# Designing a minibinder for a PqqD family protein

How does a helix grip a surface where greasy and polar side chains lie side by side? This site, on a PqqD family protein from a Gammaproteobacteria bacterium, consists mostly of strands that display valine, leucine and isoleucine among glutamines, aspartates and a threonine. A binder has to cover the nonpolar groups while leaving the polar ones with partners or access to water.

Target sequence: MYPKQRDGITIQAVGDEMVVLDQDNDQIHQLNATASLILSHCDGEQSELMIADELVRQFDIDQGAAISDVQNAIVQLRELALVH

Starting binder, 80 residues: SREEMLESAKENLMKEFFEEVEKEPGLSEEEVLKKAREFLIKKYKEGPKGEGLSEEELINLIIDAYIAMAEKIKELFAQQ

Predicted starting complex, target first:
């Protein structure tokens, strides 16, 4: 299932990072650049591989590292209830 | 100016929050951060009635205040 941002969060870019207001869970998250890019592509229509390809382009890292980073970030974003 | 008004509003949020936290000694850094988030989300949900802030301005104010609070909290707990 392709990752998708949960309805009810408000995202604001701060430089290359993001701050997320989650009023439903009374949480504010500050995400680093990698997690921010990944979250921004969680629209329910992109696979983890497609998101990893974007990391390769944006951060000039090898594809294996990008896939691992995306997989780990998606697990964490789901644990935070920011992504389905 | 409008920019000065927003900066003053941020400073007032900071002051109000830290005055409340000072009444509760013994909190960990994580506990203070959690209280900061709860305080700001409450302010966001209340909205700035009568002040004429747009929704975008309110969101930016809350986020700017959170970043400043988090930085100050980190500094306070690093000073042991």
């Amino acid at each position: 299932m392709y990752p998708k941002q949960r309805d009810g969060i408000t995202i604001q870019a701060v430089g290359d990072e993001m701050v997320v207001l989650d009023q439903d869970n009374d949480q504010i998250h500050q995400l680093n650049a990698t997690a921010s890019l990944i979250l921004s592509h969680c629209d329910g229509e992109q696979s983890e591989l497609m998101i990893a390809d974007e990391l390769v382009r944006q951060f000039d890292i090898d594809q294996g590292a990008a896939i691992s980073d995306v997989q780990n970030a998606i697990v964490q974003l789901r644990e935070l209830a920011l992504v389905h | 100016s409008r920019e000065e008004m927003l900066e003053s509003a941020k400073e007032n949020l900071m002051k109000e929050f830290f005055e409340e936290v000072e009444k509760e000694p013994g909190l960990s850094e994580e506990e203070v951060l959690k209280k900061a988030r709860e305080f700001l989300i409450k302010k966001y949900k209340e909205g700035p009635k009568g002040e004429g802030l747009s929704e975008e301005e309110l969101i930016n104010l809350i986020i700017d205040a959170y970043i400043a609070m988090a930085e100050k909290i980190k500094e306070l707990f690093a000073q042991q």

The binder meets the site with its second and third helices. Each step makes a mutation in the current lead, the best design so far, and is judged against it. All structures and binding outcomes here come from computation, and none is measured.

## Step 1: K45R

Q: The binder's Lys45, on helix 2, forms a salt bridge with the target's Asp26, rests against Gln23 and hydrogen-bonds to its backbone. What happens with arginine?

A: Predicted binding is about the same, and the lead stays. Arg45 keeps the salt bridge and hydrogen bond, though it no longer packs against Gln23. Either long, positive side chain seems able to serve.

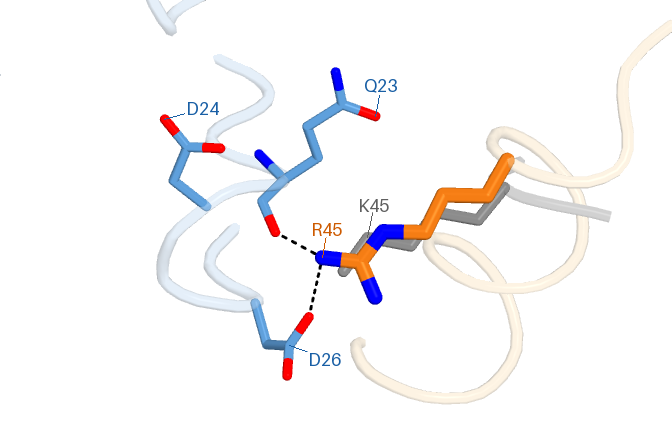
K45R beside the target's Gln23, Asp24 and Asp26, with the old side chain gray, the new one orange and target residues blue. Throughout, dashed lines are the polar contacts of just the one model drawn; the text counts only contacts that most of the models share.

## Step 2: Y66L

Q: Tyr66, on the binder's helix 3, lies against the target's Ile28. Can leucine do the same job?

A: The variant is predicted to bind more weakly and is dropped. It has no reliably placed complex, so its contacts are unknown. Leucine may be too short to cover what the ring covers.

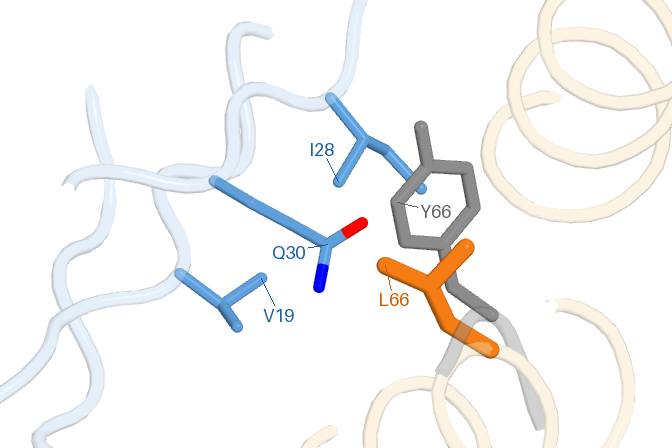
Y66L with the target's Val19, Ile28 and Gln30.

## Step 3: R37H

Q: Arg37, on the binder's helix 2, hydrogen-bonds to the target's Gln27 and leans on Ile28. How does histidine fare?

A: Computed binding goes down, so arginine stays. The variant's position on the target is uncertain. Histidine can form hydrogen bonds too, but its compact ring probably lacks the reach and flexibility of arginine.

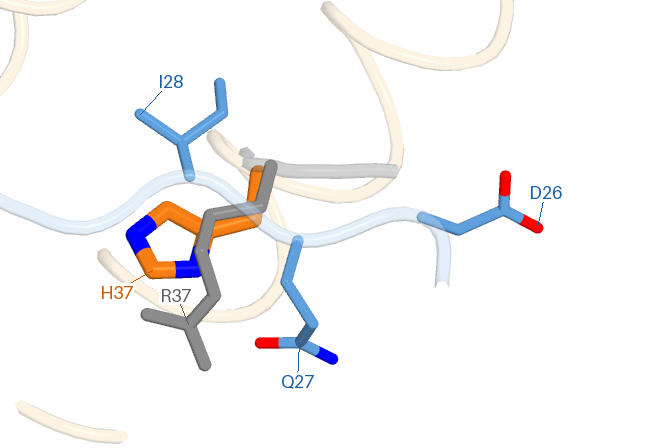
R37H with the target's Asp26, Gln27 and Ile28.

## Step 4: I62L

Q: The binder's Ile62, on helix 3, touches the target's Leu21. Does swapping it for its isomer, leucine, matter?

A: It brings a predicted loss and is set aside, with no dependable pose to inspect. The two residues are alike in size and greasiness, which points to shape: isoleucine branches at the beta carbon, next to the backbone, and leucine one carbon farther out.

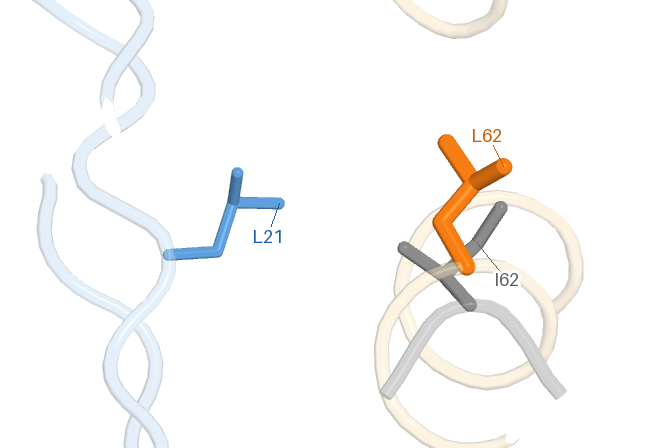
I62L with the target's Leu21.

## Step 5: I62V

Q: What if the same Ile62, against the target's Leu21, becomes valine?

A: Predicted affinity hardly changes, and the lead keeps isoleucine. Val62 gives up Leu21 and only grazes the target's Ile28. Since valine shares isoleucine's beta branch and leucine does not, that shape may matter more here than the Leu21 contact.

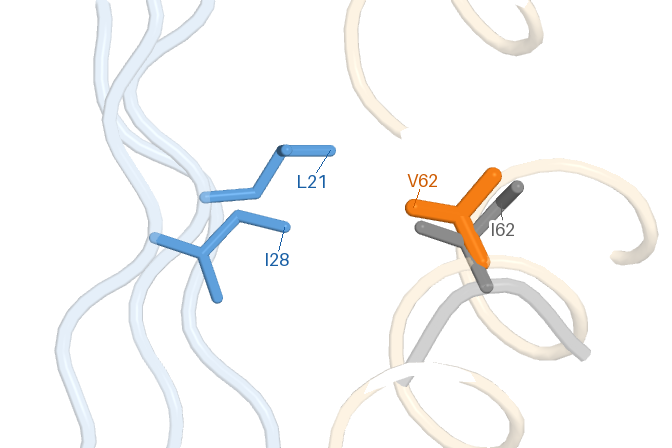
I62V with the target's Leu21 and Ile28.

## Step 6: K45Y

Q: The binder's Lys45 engages the target's Gln23 and pairs with Asp26. What does tyrosine do in its place?

A: Predicted binding is weaker, so lysine remains. No trustworthy arrangement of the complex emerges. A neutral ring cannot form the salt bridge that lysine and arginine both make, which is a plausible cause.

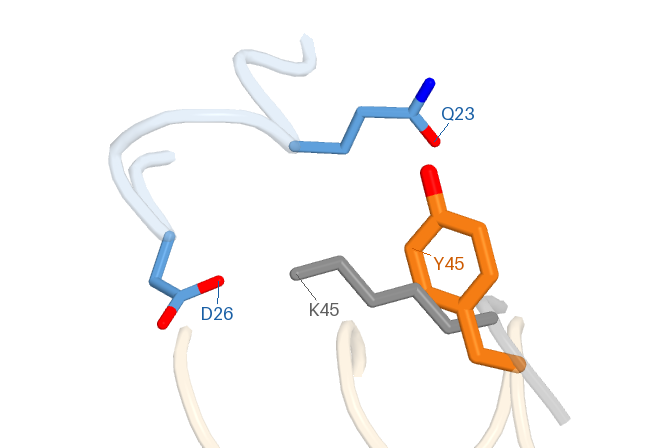
K45Y laid onto the earlier design's pose, with the target's Gln23 and Asp26.

## Step 7: I41F

Q: Ile41, on the binder's helix 2, nestles among the target's Gln23, Asp26 and Ile28. How does phenylalanine compare?

A: Predicted affinity decreases, and the mutation is discarded. The variant cannot be placed with confidence. Isoleucine already touches neighbours on both a strand and a loop, so a broad, rigid ring may crowd them.

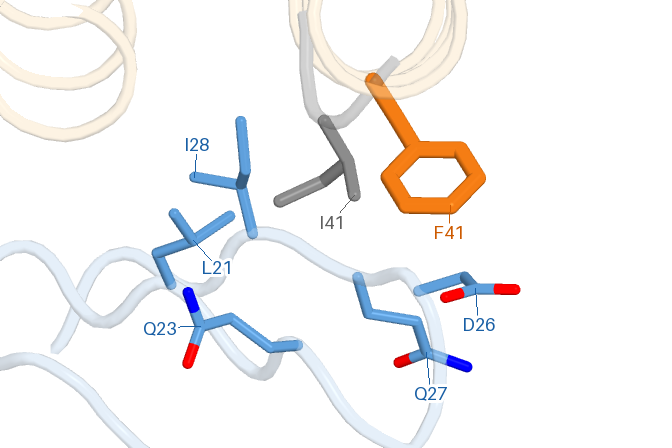
I41F with the target's Leu21, Gln23, Asp26, Gln27 and Ile28.

## Step 8: I41Y

Q: Two of Ile41's target neighbours, Gln23 and Asp26, are polar, while Ile28 is not. What about tyrosine, a ring with a hydroxyl?

A: The result is a large predicted loss, again without a reliable pose, and isoleucine stays. Both aromatic results fit the idea of limited room, with the hydroxyl making the side chain longer still.

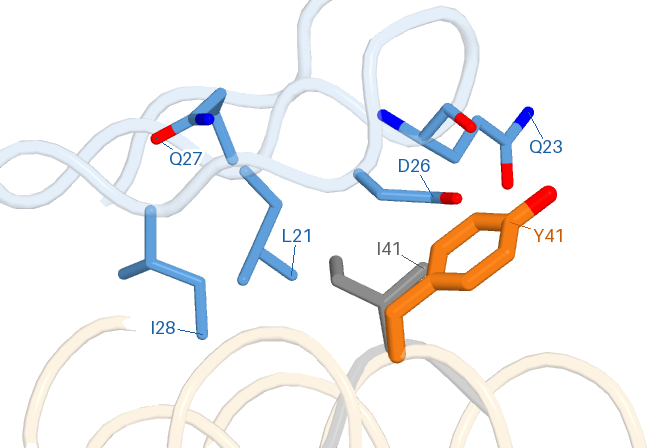
I41Y laid onto the earlier design's pose, with the target's Leu21, Gln23, Asp26, Gln27 and Ile28.

## Step 9: L40I

Q: The binder's Leu40, on helix 2, also meets the target's Ile28. What follows from changing it to isoleucine?

A: Computed binding stays roughly level, so the lead is unchanged. Ile40 still touches Ile28, suggesting that either isomer fits. Hydrogen bonds appear from the binder's Tyr44 to the target's Thr10 and from the binder's Asn60 to the target's Gln12, but bring no clear predicted gain.

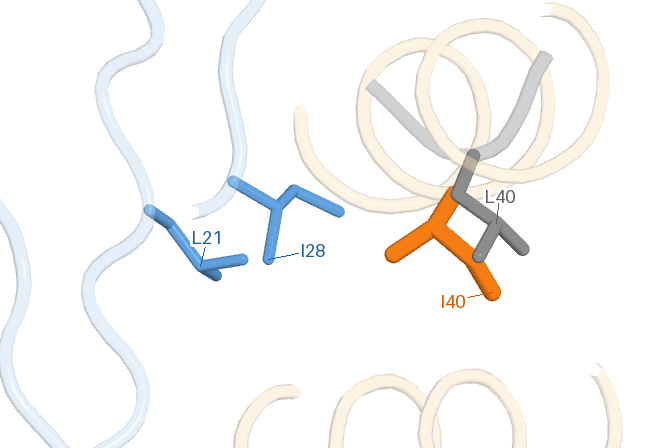
L40I with the target's Leu21 and Ile28.

## Step 10: I67L

Q: Ile67, on the binder's helix 3, sits on the target's Val14 and Val19. How does leucine behave here?

A: The variant is predicted to bind more tightly and becomes the current lead. Leu67 only brushes Val14, Val19 and Gln30, so the contacts do not explain the gain. Leucine generally suits helices better than isoleucine, which might contribute.

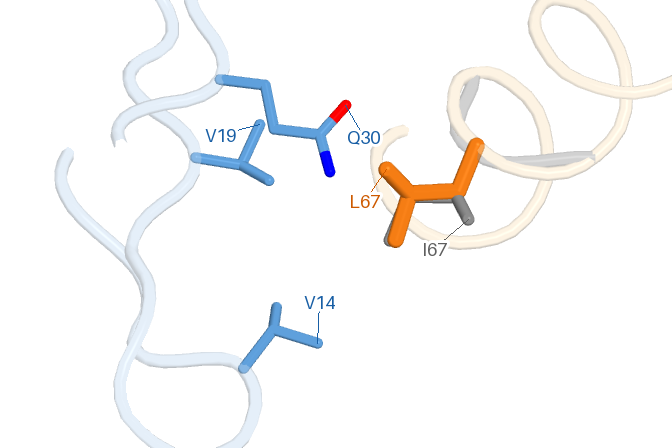
I67L with the target's Val14, Val19 and Gln30.

## Step 11: I63M

Q: In the lead, which now carries I67L, Ile63 on helix 3 spans the target's Gln12, Val19 and Leu21. What does the longer, more flexible methionine do?

A: Predicted binding is weaker, and methionine is not kept. Met63 touches the same residues, but the binder shifts. Its Arg37 loses the target's Gln27 and its Leu40 loses Ile28, while its Ile41, Lys45 and Ile59 pick up packing with Gln27, Asp26 and Leu21, respectively. The extra length may push the helices into a poorer fit.

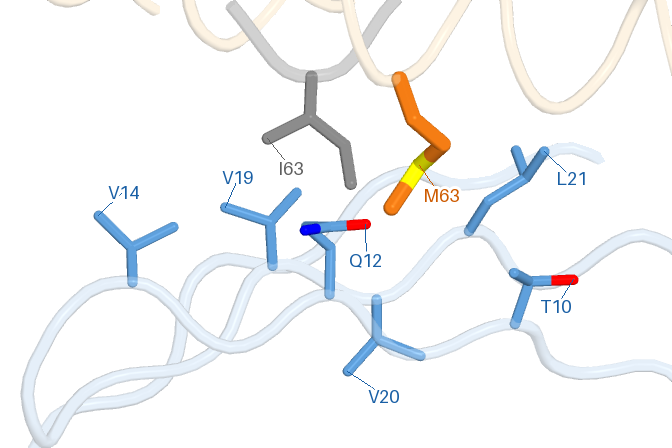
I63M with the target's Thr10, Gln12, Val14, Val19, Val20 and Leu21.

## Step 12: Y44L

Q: Tyr44, on the binder's helix 2, rests on the target's Leu21 in the current lead. What happens when leucine replaces it?

A: There is no real predicted change, and tyrosine stays. Leu44 contacts the target's Leu21 and Gln23. Nonpolar cover for Leu21 seems sufficient, with or without a ring.

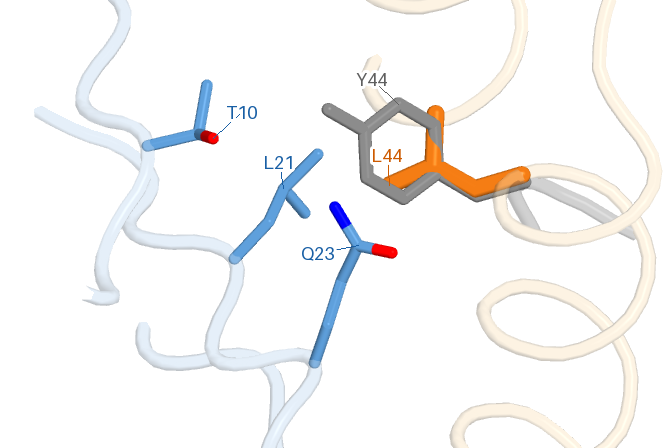
Y44L with the target's Thr10, Leu21 and Gln23.

## Step 13: Y44R

Q: And if that Tyr44, over the target's Leu21, becomes arginine?

A: Computed binding goes down, so the mutation is dropped. Arg44 leaves Leu21 and makes only glancing contact with Gln23. Contacts elsewhere change as with I63M, including the binder's loss of Arg37's hydrogen bond and Leu40's packing. A charged group is probably a poor partner for a leucine that tyrosine and leucine both cover.

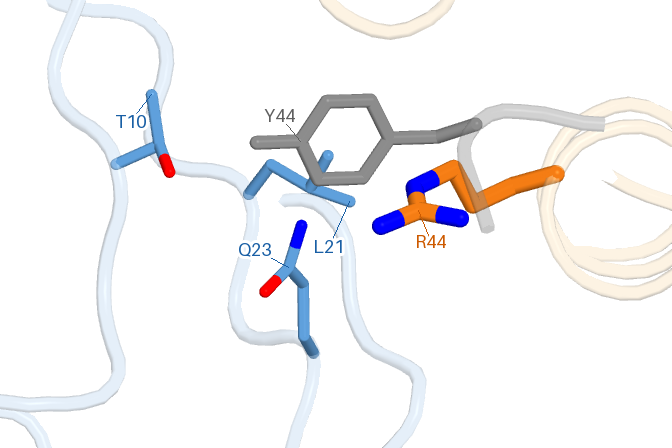
Y44R with the target's Thr10, Leu21 and Gln23.

## Step 14: I63V

Q: The binder's Ile63 lies across the target's Gln12, Val19 and Leu21. How does valine, one carbon smaller, fare?

A: Predicted affinity increases, and the new lead carries I63V/I67L. Val63 keeps Gln12 and Val19 but lets go of Leu21. The binder's Tyr44 now reaches the target's Gln23, and its Ile59 reaches Gln12. Together with the methionine result, this suggests that a short side chain lets the surrounding residues settle onto the target.

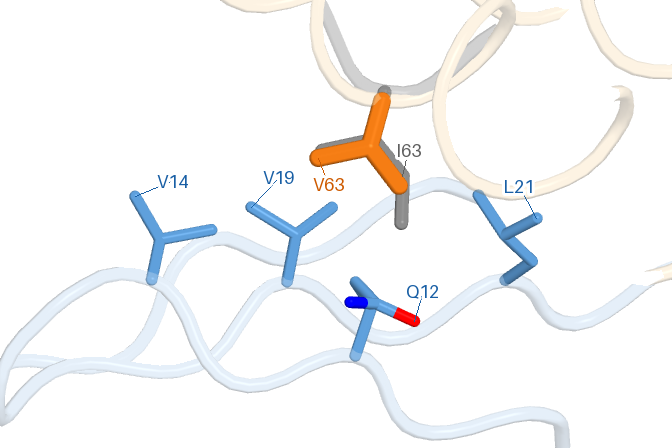
I63V with the target's Gln12, Val14, Val19 and Leu21.

## Step 15: R37F

Q: In this lead, the binder's Arg37 lies along the target's Ile28 without the hydrogen bond to Gln27. What does phenylalanine make of that nonpolar contact?

A: Predicted binding is far weaker, with no convincing pose, and arginine is retained. A lost Gln27 bond cannot be the cause, since the lead lacks it too. The histidine and phenylalanine results suggest that this spot prefers a long, flexible or positive side chain to a ring.

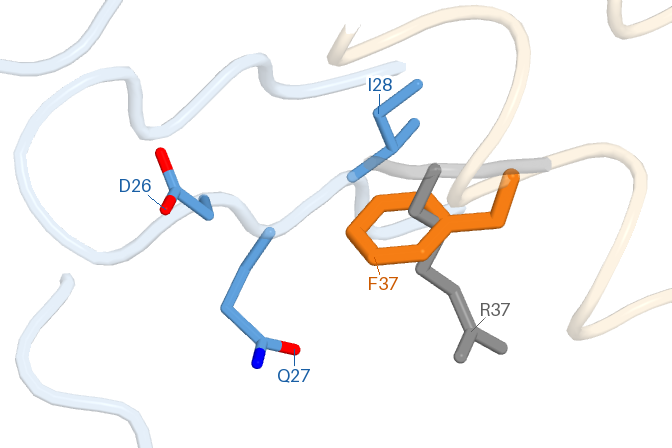
R37F with the target's Asp26, Gln27 and Ile28.

## Step 16: Y66L

Q: The binder's Tyr66 still covers the target's Ile28, but positions 63 and 67 have changed since step 2. How does leucine do in this setting?

A: It again gives a predicted loss and is not adopted. Leu66 contacts the target's Val19 and Gln30 instead of Ile28. The binder's Leu40 also loses Ile28, and its Leu67 loses Val19. The ring apparently helps hold its neighbours against the target.

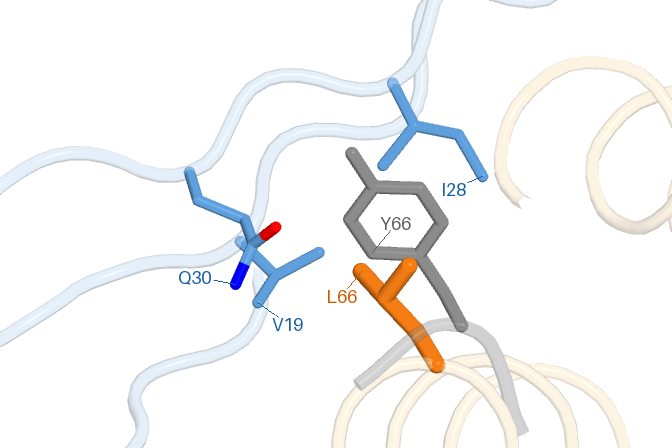
Y66L with the target's Val19, Ile28 and Gln30.

## Step 17: Y66Q

Q: What if the binder's Tyr66, on the target's Ile28, becomes glutamine, which is polar and has no ring?

A: Computed binding falls sharply, so tyrosine stays. Gln66 still touches Ile28, yet Leu40 and Leu67 lose the same contacts as with Y66L. Merely reaching Ile28 is evidently not enough. Both replacements lack the ring's bulk, and a polar amide beside a greasy side chain may cost more besides.

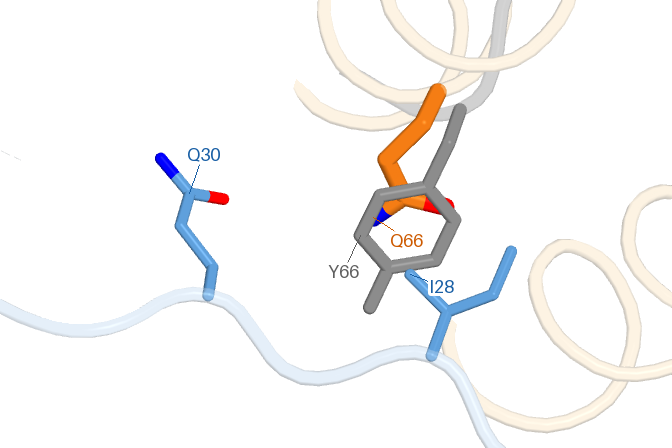
Y66Q with the target's Ile28 and Gln30.

## The resulting design

The best design carries I63V/I67L. It is predicted to bind far more tightly than the start, and its interface is modelled with confidence.

Final sequence: SREEMLESAKENLMKEFFEEVEKEPGLSEEEVLKKAREFLIKKYKEGPKGEGLSEEELINLIVDAYLAMAEKIKELFAQQ

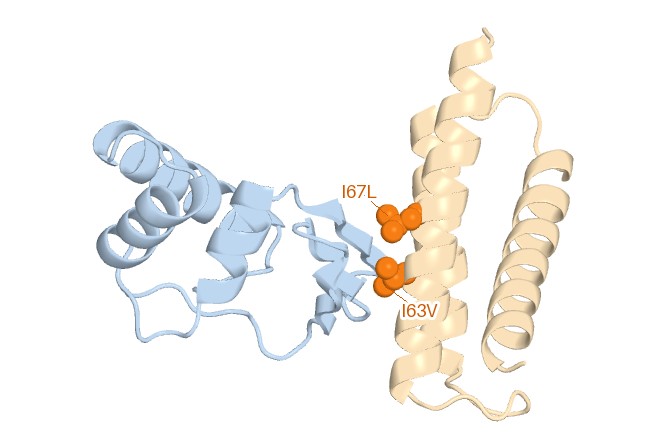
The whole final complex, with the target pale blue, the binder pale orange and the side chains changed by I63V/I67L as orange spheres.

## What this target wants from a binder

The predictions favor close nonpolar cover of the target's Val14, Val19, Leu21 and Ile28. Around Ile28 gather the binder's Arg37, Leu40, Ile41 and Tyr66. Position 40 accepts leucine or isoleucine, but the others appear more selective: arginine over rings at 37, isoleucine over aromatics at 41, and tyrosine over leucine or glutamine at 66.

Over the target's Leu21, the predictions favor tyrosine or leucine at binder position 44, avoiding arginine, and a beta-branched residue at 62, avoiding leucine. Near the target's Val19 and Val14, they favor a small valine at 63, where methionine does poorly, and leucine at 67.

At the polar rim, the binder's Ile59 packs against the target's Thr10 and Gln12, and its Tyr44 and Asn60 hydrogen-bond to those residues, respectively, although positions 59 and 60 are untested. Facing the target's Asp26 and the backbone of Gln23, the predictions favor a positive lysine or arginine at binder position 45 over a neutral ring.